# Designing a minibinder against carboxymethylenebutenolidase

The target is carboxymethylenebutenolidase from Actinomyces, or possibly one domain of it.

Target sequence: MPVLRVPLTVPTREGGVLDGVLSRPAELALTGEDAVAAPSGARPPLVVVSHGFRSDLTRTQPVADDLAEAGAATYRFTFRGGSAAGDMTGMSVLTEIADLADVIDAALAGSASGEGEWGAVDATRLALVGQSQGGAVSLYTAARRPESVASVVAWYPALCITDDLHRGLGSLDAVGETFTWMGQLLGRRYAADVWDLDVDAELARVTAPTLLVHGTHDPLVPLTWSERAADVIPDARLLRVNGAQHGFHATDLATALAATRAHLARTGIL

Starting binder: DDDDDDFDDDEIEEMSSAFMDRYSRLMDRLDDDDDDDDDEEELEELRMMFIAFMHRISSSPNVNSELLSSFRKLFLAL

Here is the predicted structure of the unmutated complex.
């Protein structure tokens, strides 16, 4: 199914702008028979796709396009300070939760008004799909906005961040205004904002049906974090991708995409 | 703390072998002088995984020094 891609920005509550792409299925062209109209009176549901640490919206395009071909509208965007192409020192899990909340709010408002590009989607049927840090951000956003999020899929969600920071730093006193973490210069807030985050308490508040997809050989985010999340989240399923590391490629990517579509179909998004 | 190890020795060996295989294949592609965005992205993924893996195993008393040396060489190459 062909996909229409539209650049679409979202203003943030702090006065900045998120860059993104809204993708949606294009109607099929007539082939000499009566048109099978896409439901022209029915707008597609929305899936918001969140990238991981030190990444950008180009990383989420395969997921976003796959879901658009399956009949959803998708929005993929770059978090403030999320990309190594710019300054990452203002970014944290909490600033990313705020950015994702701004995307959801813009989509809901535009969908309700019928104006602009958001007028082409039904944002009352909204799912989150996130990768790595974007997976954790998606889960935490769903926990904090249960009425806005109908379904969640998290690929190798980076639920380990707080634990890793404690282990690696020992104390917030070890961190100045900036520090190097995983090869990137970050601001103190990356550690400070999540230092006391209670991951189990956040996950216990996720009421949306949730699919976790995690490679069994992931050295970046140990599988045990998704196993724990599946135990804590009231309505969760875990797909273990045998042999996969962090980031899905080839057959593993196909497996993750198929499971994502199946979950979204089962939960009424697709 | 002894119970803070994320991976046992068998897991470390298995993951190390997979890293070296992936690294070798990536270096072969880069030697062909056809460096594209997908190769650069895969290199960064490999770099992030090595950094995280080194952090998780560096405190383990059972980590083979030869393995650590191999990872340090790979990390410096990235």
């Amino acid at each position: 199914m062909p996909v229409l891609r539209v650049p679409l920005t979202v203003p943030t509550r702090e006065g900045g702008v998120l860059d993104g792409v809204l993708s949606r299925p294009a109607e099929l062209a007539l082939t000499g028979e009566d048109a099978v109209a896409a439901p022209s009176g029915a707008r597609p549901p929305l899936v918001v796709v969140s990238h991981g640490f030190r990444s950008d919206l180009t990383r989420t395009q395969p997921v976003a396009d796959d879901l658009a071909e399956a009949g959803a509208a998708t929005y993929r965007f770059t978090f403030r300070g999320g990309s190594a192409a710019g300054d990452m020192t203002g970014m944290s899990v909490l600033t990313e939760i705020a950015d994702l909340a701004d995307v959801i709010d813009a989509a809901l408002a535009g969908s309700a008004s019928g104006e602009g590009e958001w007028g082409a989607v039904d944002a009352t049927r909204l799912a989150l799909v996130g990768q790595s840090q974007g997976g954790a951000v998606s889960l935490y956003t769903a926990a904090r906005r249960p009425e806005s999020v109908a379904s969640v899929v998290a690929w190798y969600p980076a639920l380990c961040i707080t634990d890793d920071l404690h282990r690696g730093l020992g104390s917030l006193d070890a961190v100045g205004e900036t520090f190097t973490w995983m090869g990137q210069l970050l601001g103190r807030r990356y550690a400070a904002d999540v230092w006391d985050l209670d991951v189990d308490a956040e996950l216990a508040r996720v009421t949306a049906p949730t699919l976790l997809v995690h490679g069994t050989h992931d050295p970046l985010v140990p599988l045990t974090w998704s196993e724990r999340a599946a135990d804590v989240i009231p309505d969760a399923r875990l797909l273990r991708v045998n042999g996969a590391q962090h980031g899905f490629h080839a057959t593993d990517l196909a497996t993750a995409l198929a499971a994502t579509r199946a979950h979204l179909a089962r939960t009424g998004i697709l | 703390d002894d119970d803070d190890d994320d991976f046992d020795d068998d897991e470390i060996e298995e993951m190390s072998s997979a890293f070296m295989d992936r690294y070798s294949r990536l270096m072969d592609r880069l030697d062909d002088d056809d460096d594209d965005d997908d190769d650069e992205e895969e290199l960064e993924e490999l770099r992030m995984m090595f950094i995280a893996f080194m952090h998780r195993i560096s405190s383990s008393p059972n980590v083979n020094s030869e393995l650590l040396s191999s990872f340090r060489k790979l990390f410096l190459a990235l």

All structures and binding changes here are computed rather than measured, and reflect a model's assessment of each variant's interface.

## Variant 1

The binder's Asp4, in the N-terminal loop, changes to Gly, and Phe19, in helix 1, to Tyr. The starting design, which is the first baseline, has no reliable pose, so neither has known contacts. Predicted affinity decreases. The variant's placement is also uncertain, leaving the loss unexplained.

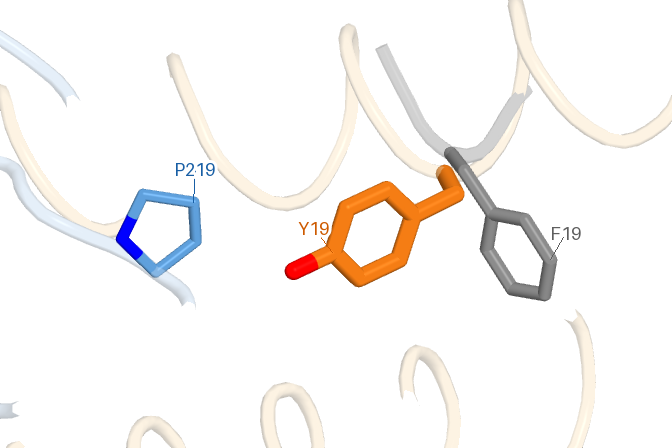
Phe19 to Tyr near the target's Pro219, with the old side chain gray, the new one orange and target residues blue. Here and below, any dashes link polar atoms that lie close in one sampled model; a bond that most other predictions lack is treated as absent in the text.

## Variant 2

Binder loop residue Phe7 changes to Leu, and Met49 in helix 2 to Phe, neither with assignable contacts. This variant is predicted to bind worse. No dependable pose emerges to show why.

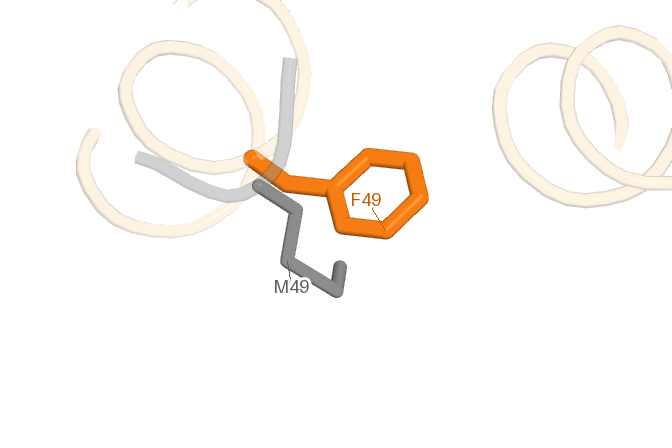
Met49 to Phe, with no target residue close enough to draw.

## Variant 3

The replacements are Arg22 to Lys in helix 1 and Glu44 to Asp in helix 2, both preserving charge at binder positions with unknown partners. The predicted effect is negative, and the docking remains too uncertain to interpret.

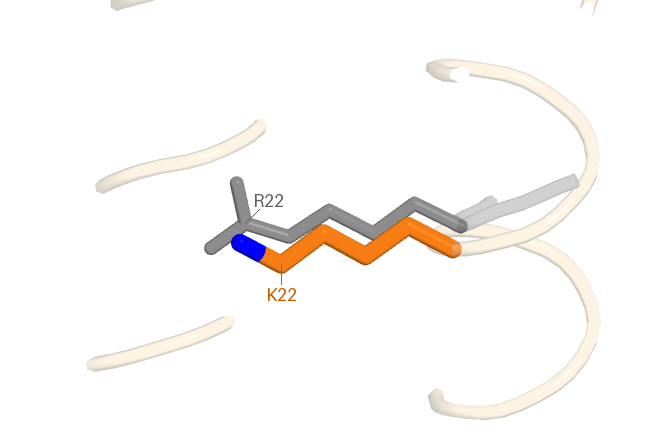
Arg22 to Lys, with no target residue near enough to show.

## Variant 4

Binder Phe19 changes to Glu and Glu45, in helix 2, to Leu, again without known contacts. The result is a predicted loss, with no trustworthy pose to explain it. The starting design remains the baseline.

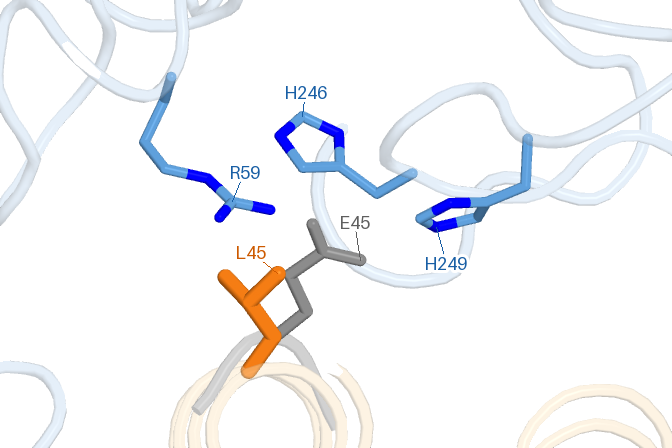
Glu45 to Leu beside the target's Arg59, His246 and His249.

## Variant 5

Two binder residues in helix 2, both without established partners, are replaced: Met49 to Asn and His55 to Phe. Predicted affinity increases, and this variant becomes the baseline.

A well-defined pose now appears. Asn49 lies against the target's Pro219, Leu220 and His246, hydrogen bonding to the His246 backbone, while Phe55 rests on target Asp164 and Arg167. An amide suits exposed loop backbone, and an aromatic ring can cover the aliphatic stems of charged residues. Either could be anchoring the helix.

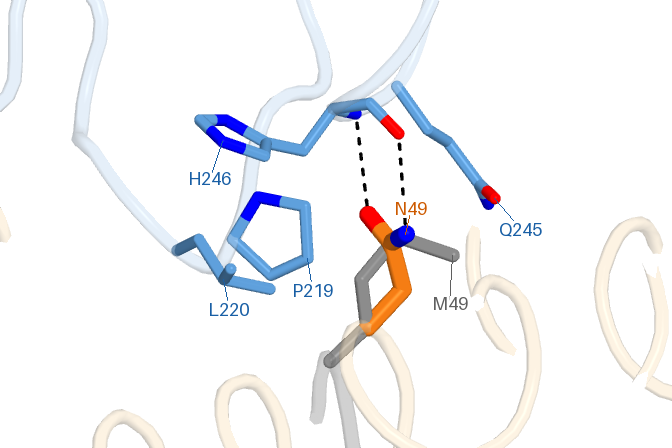
Met49 to Asn among the target's Pro219, Leu220, Gln245 and His246.

## Variant 6

Binder Glu45 changes to Ile and Asn49 to Gly. Glu45 forms a salt bridge with the target's Arg59, touches Gly247 and hydrogen bonds to His249; Asn49 holds the His246 backbone. The pair is predicted to be damaging.

Ile45 only touches target His246, and Gly49 merely grazes Pro219 and Leu220. Losing both polar anchors probably outweighs the new backbone hydrogen bonds from binder Ala18 and Arg22.

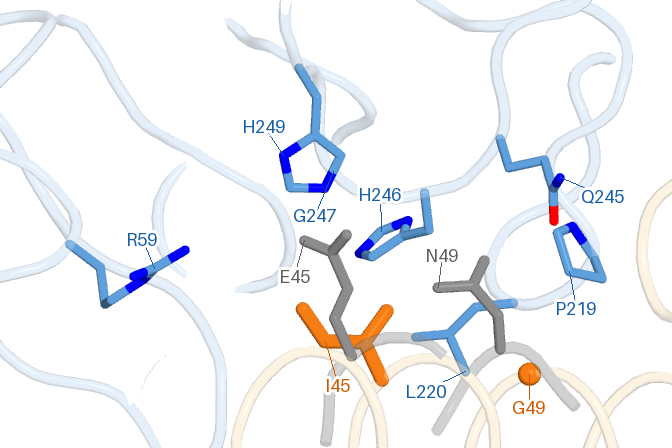
Glu45 to Ile and Asn49 to Gly near the target's Arg59, Pro219, His246 and His249.

## Variant 7

Glu14 in binder helix 1, hydrogen bonded to the target's His217, changes to Gln. Phe55, resting on target Asp164 and Arg167, changes to Arg. Predicted affinity decreases sharply.

The pose becomes unreliable. Arg55 would put positive charge beside the target's Arg167, a plausible cause, though removing the charge of Glu14 may contribute.

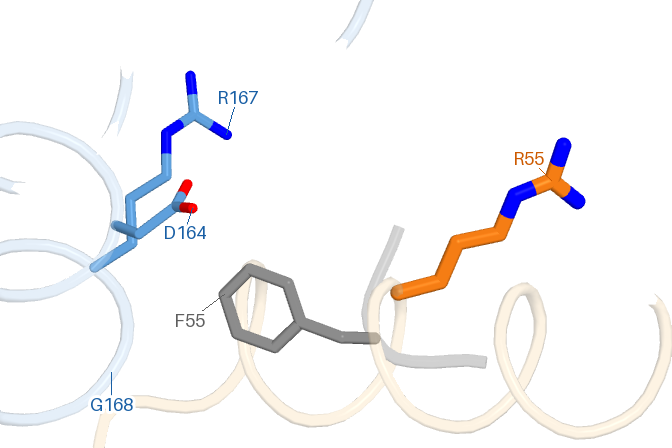
Phe55 to Arg beside the target's Asp164, Arg167 and Gly168.

## Variant 8

In binder helix 2, Glu41 changes to Asp and Glu44 to Phe. The old residues form salt bridges with the target's Arg59 and Arg54, respectively. The variant is predicted to bind worse.

It docks differently, with Asp41 pairing with target Arg167 and Phe44 lying on Asp164, Arg167, Gly168 and Trp181. The original salt bridges may help set the helix's position, and the patch Phe55 occupies in the baseline seems to attract aromatic rings.

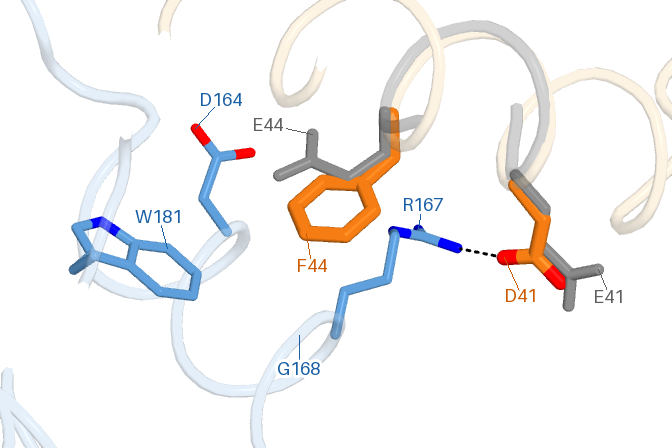
Glu44 to Phe and Glu41 to Asp, with the target's Asp164, Arg167, Gly168 and Trp181.

## Variant 9

Binder Asp4, touching the target's Thr224, changes to Asn, and Arg56 in helix 2 to Phe. Arg56 pairs with target Asp164, hydrogen bonds to the Pro219 and Leu220 backbone, touches Pro222 and sits near the like-charged Arg167. A large predicted loss follows.

No credible pose survives. Phe can make none of arginine's polar bonds, so position 56 is the likelier cause, although it is not tested alone.

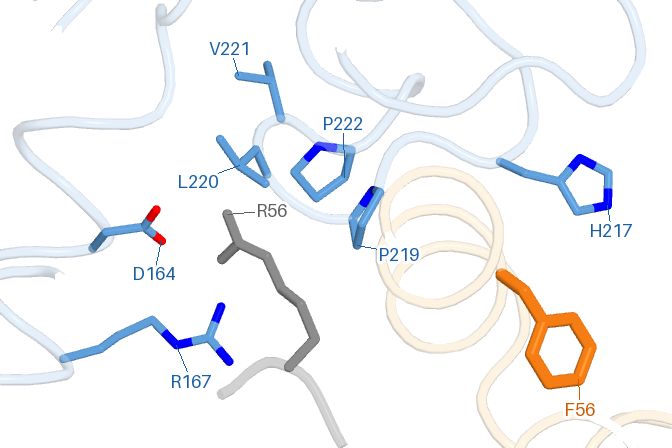
Arg56 to Phe amid the target's Asp164, Arg167, Pro219, Leu220 and Pro222.

## Variant 10

Binder Asp4, against the target's Thr224, changes to Leu. Glu45, engaging target Arg59, Gly247 and His249, changes to Asp. The predicted effect is positive, and both replacements enter the baseline.

Leu4 still touches target Thr224, and Asp45 keeps the Arg59 salt bridge and His249 hydrogen bond. Leucine may suit the threonine's methyl group, or the shorter acid may hold the same bonds with less flexibility; the contacts do not settle which.

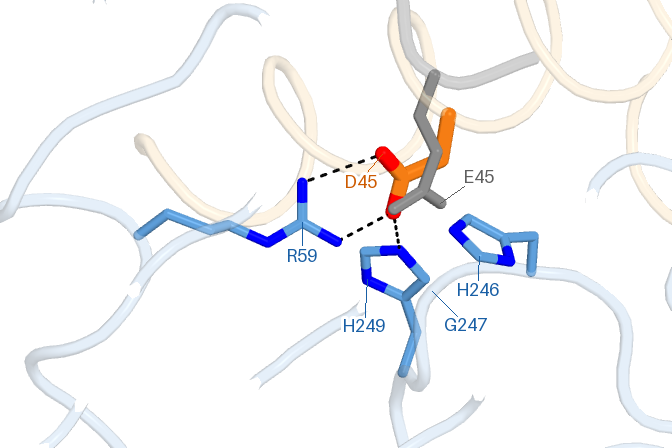
Glu45 to Asp beside the target's Arg59, Gly247 and His249.

## Variant 11

The binder's Asp5 and Ala18 each change to Ser. Asp5, in the loop, pairs with the target's Arg167 but lies close to the acidic Asp163 and Asp164. Ala18, in helix 1, just brushes target Gln245. This combination is predicted to be advantageous and is carried forward.

Ser5 hydrogen bonds to target Trp225, while Ser18 makes only glancing contacts. Binder Asp6 takes over the Arg167 salt bridge, and Leu4 reaches target Arg228. The loop plausibly sheds charge repulsion without giving up its ion pair.

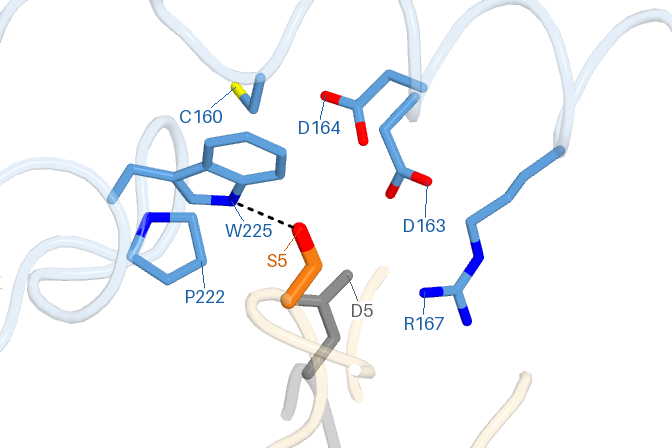
Asp5 to Ser near the target's Asp163, Asp164, Arg167 and Trp225.

## Variant 12

Binder Arg22 changes to Trp and Asn49 to His. Arg22 pairs with the target's Asp252, bonds to the Gly243 backbone and touches Gln245. Asn49 contacts target Pro219, Gln245 and His246. The variant is predicted to bind much worse.

The pose shifts, and Trp22 scarcely reaches target Gln245, replacing none of arginine's polar bonds. His49 retains the hydrogen bond to the target's His246 backbone, but its bulk may contribute to the shift.

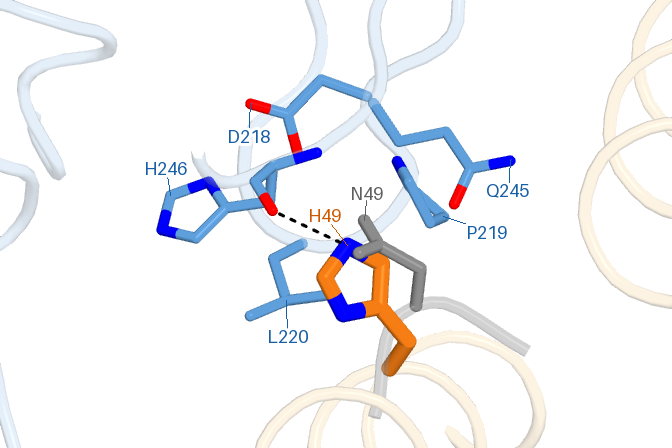
Asn49 to His beside the target's Pro219, Leu220, Gln245 and His246.

## Variant 13

Binder Asn49, bonded to the target's His246 backbone, changes to His, now with Phe53 to Tyr. Phe53, in helix 2, lies on target Pro219. Predicted affinity decreases steeply.

Both new residues preserve those contacts, but binder Arg22 loses its bonds to target Gly243 and Asp252. His49 is common to this large predicted loss and the previous one, suggesting that a ring fits poorly here, though neither variant isolates it.

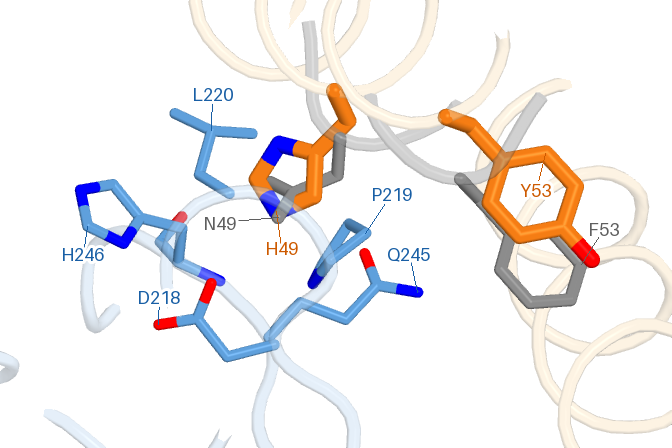
Asn49 to His and Phe53 to Tyr around the target's Pro219, Gln245 and His246.

## Variant 14

The binder's Phe7, touching target Pro219 and Pro222, changes to Val, and Phe53, also on Pro219, to Asp. The predicted effect is strongly negative.

The binder no longer has a dependable placement. Proline rings offer nonpolar surface, which Val may be too short to reach and a carboxylate is ill suited to cover.

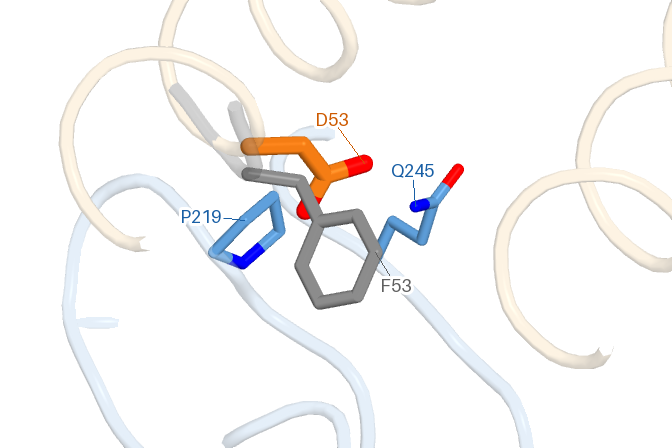
Phe53 to Asp near the target's Pro219 and Gln245.

## Variant 15

Ser16 in binder helix 1, with no persistent target contact, changes to Val. Phe53, on the target's Pro219, changes to Ile. The outcome is a predicted gain, making this the baseline.

Ile53 stays on target Pro219, so that contact does not require an aromatic ring, and Val16 has no steady partner. New hydrogen bonds join binder Ser5, Met15 and Ser18 to target Asp163, Gln245 and Gly243, respectively, while binder Phe7, Glu14 and Phe19 lose some packing. The smaller Ile may let the helices settle differently.

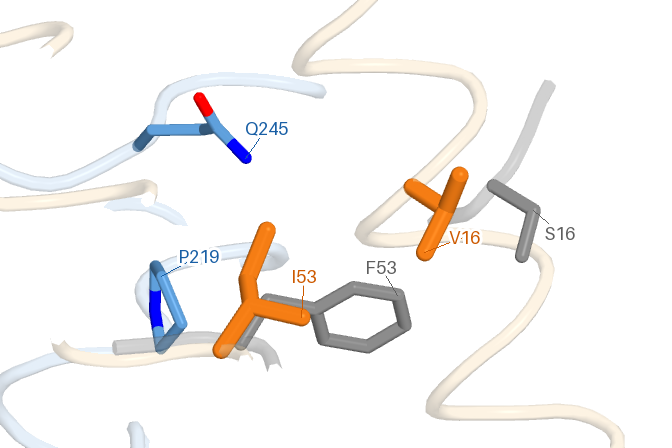
Phe53 to Ile and Ser16 to Val, with the target's Pro219 and Gln245.

## Variant 16

In binder helix 1, Met15 changes to Leu and Asp31 to Lys. Met15 touches the target's Pro219 and bonds through its backbone to Gln245; Asp31 has no lasting target contact. This variant is predicted to bind better, and both replacements are kept.

Leu15 covers target His217 as well as Pro219, and binder Ser18 trades its Gly243 bond for bonds to Gln245. The branched side chain may fit this loop more snugly. Lys31 makes no steady contact, so any contribution is probably indirect.

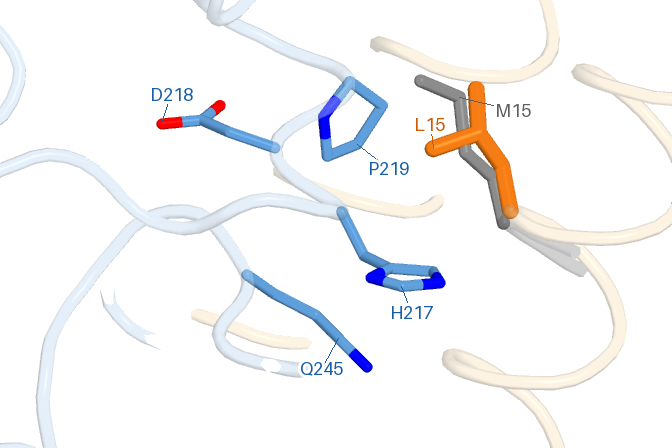
Met15 to Leu against the target's His217, Pro219 and Gln245.

## What the target wants from a binder

Variant 16 is the best design overall, with a confidently modelled interface and a large predicted gain over the start.

Final binder: DDDLSDFDDDEIEELVSSFMDRYSRLMDRLKDDDDDDDDEEELEDLRMNFIAIMFRISSSPNVNSELLSSFRKLFLAL

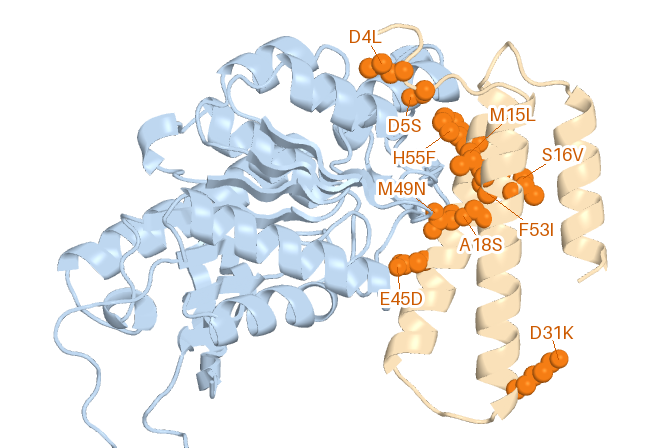
The final complex, with the target pale blue, the binder pale orange and side chains that differ from the start as orange spheres.

The predictions favor nonpolar cover for the target's prolines: binder Leu15, Ala52 and Ile53 on Pro219, and Phe7 on Pro222. Binder Phe55 covers target Asp164, Gly168 and Trp181, while Met48 and Ile51 meet Met182.

They also favor well-placed polar groups. Binder position 49 suits a compact amide that bonds to the target's His246 backbone, and Arg56 links target Asp164 with the Pro219 and Leu220 backbone. Binder acids at 41, 44 and 45 face target Arg54 and Arg59. In helix 1, Glu14, Ser18 and Arg22 engage target His217, Gln245 and Asp252, respectively. The binder's loop fares best with nonpolar Leu4, neutral Ser5 and acidic Asp6.

Since every variant pairs two replacements, individual preferences remain inferences. With that caveat, the predictions disfavor Gly or a ring at binder position 49, nonpolar residues at 44 or 45, aromatics in place of Arg22 or Arg56, smaller residues at 7, Tyr or an acid at 53, and positive charge at 55.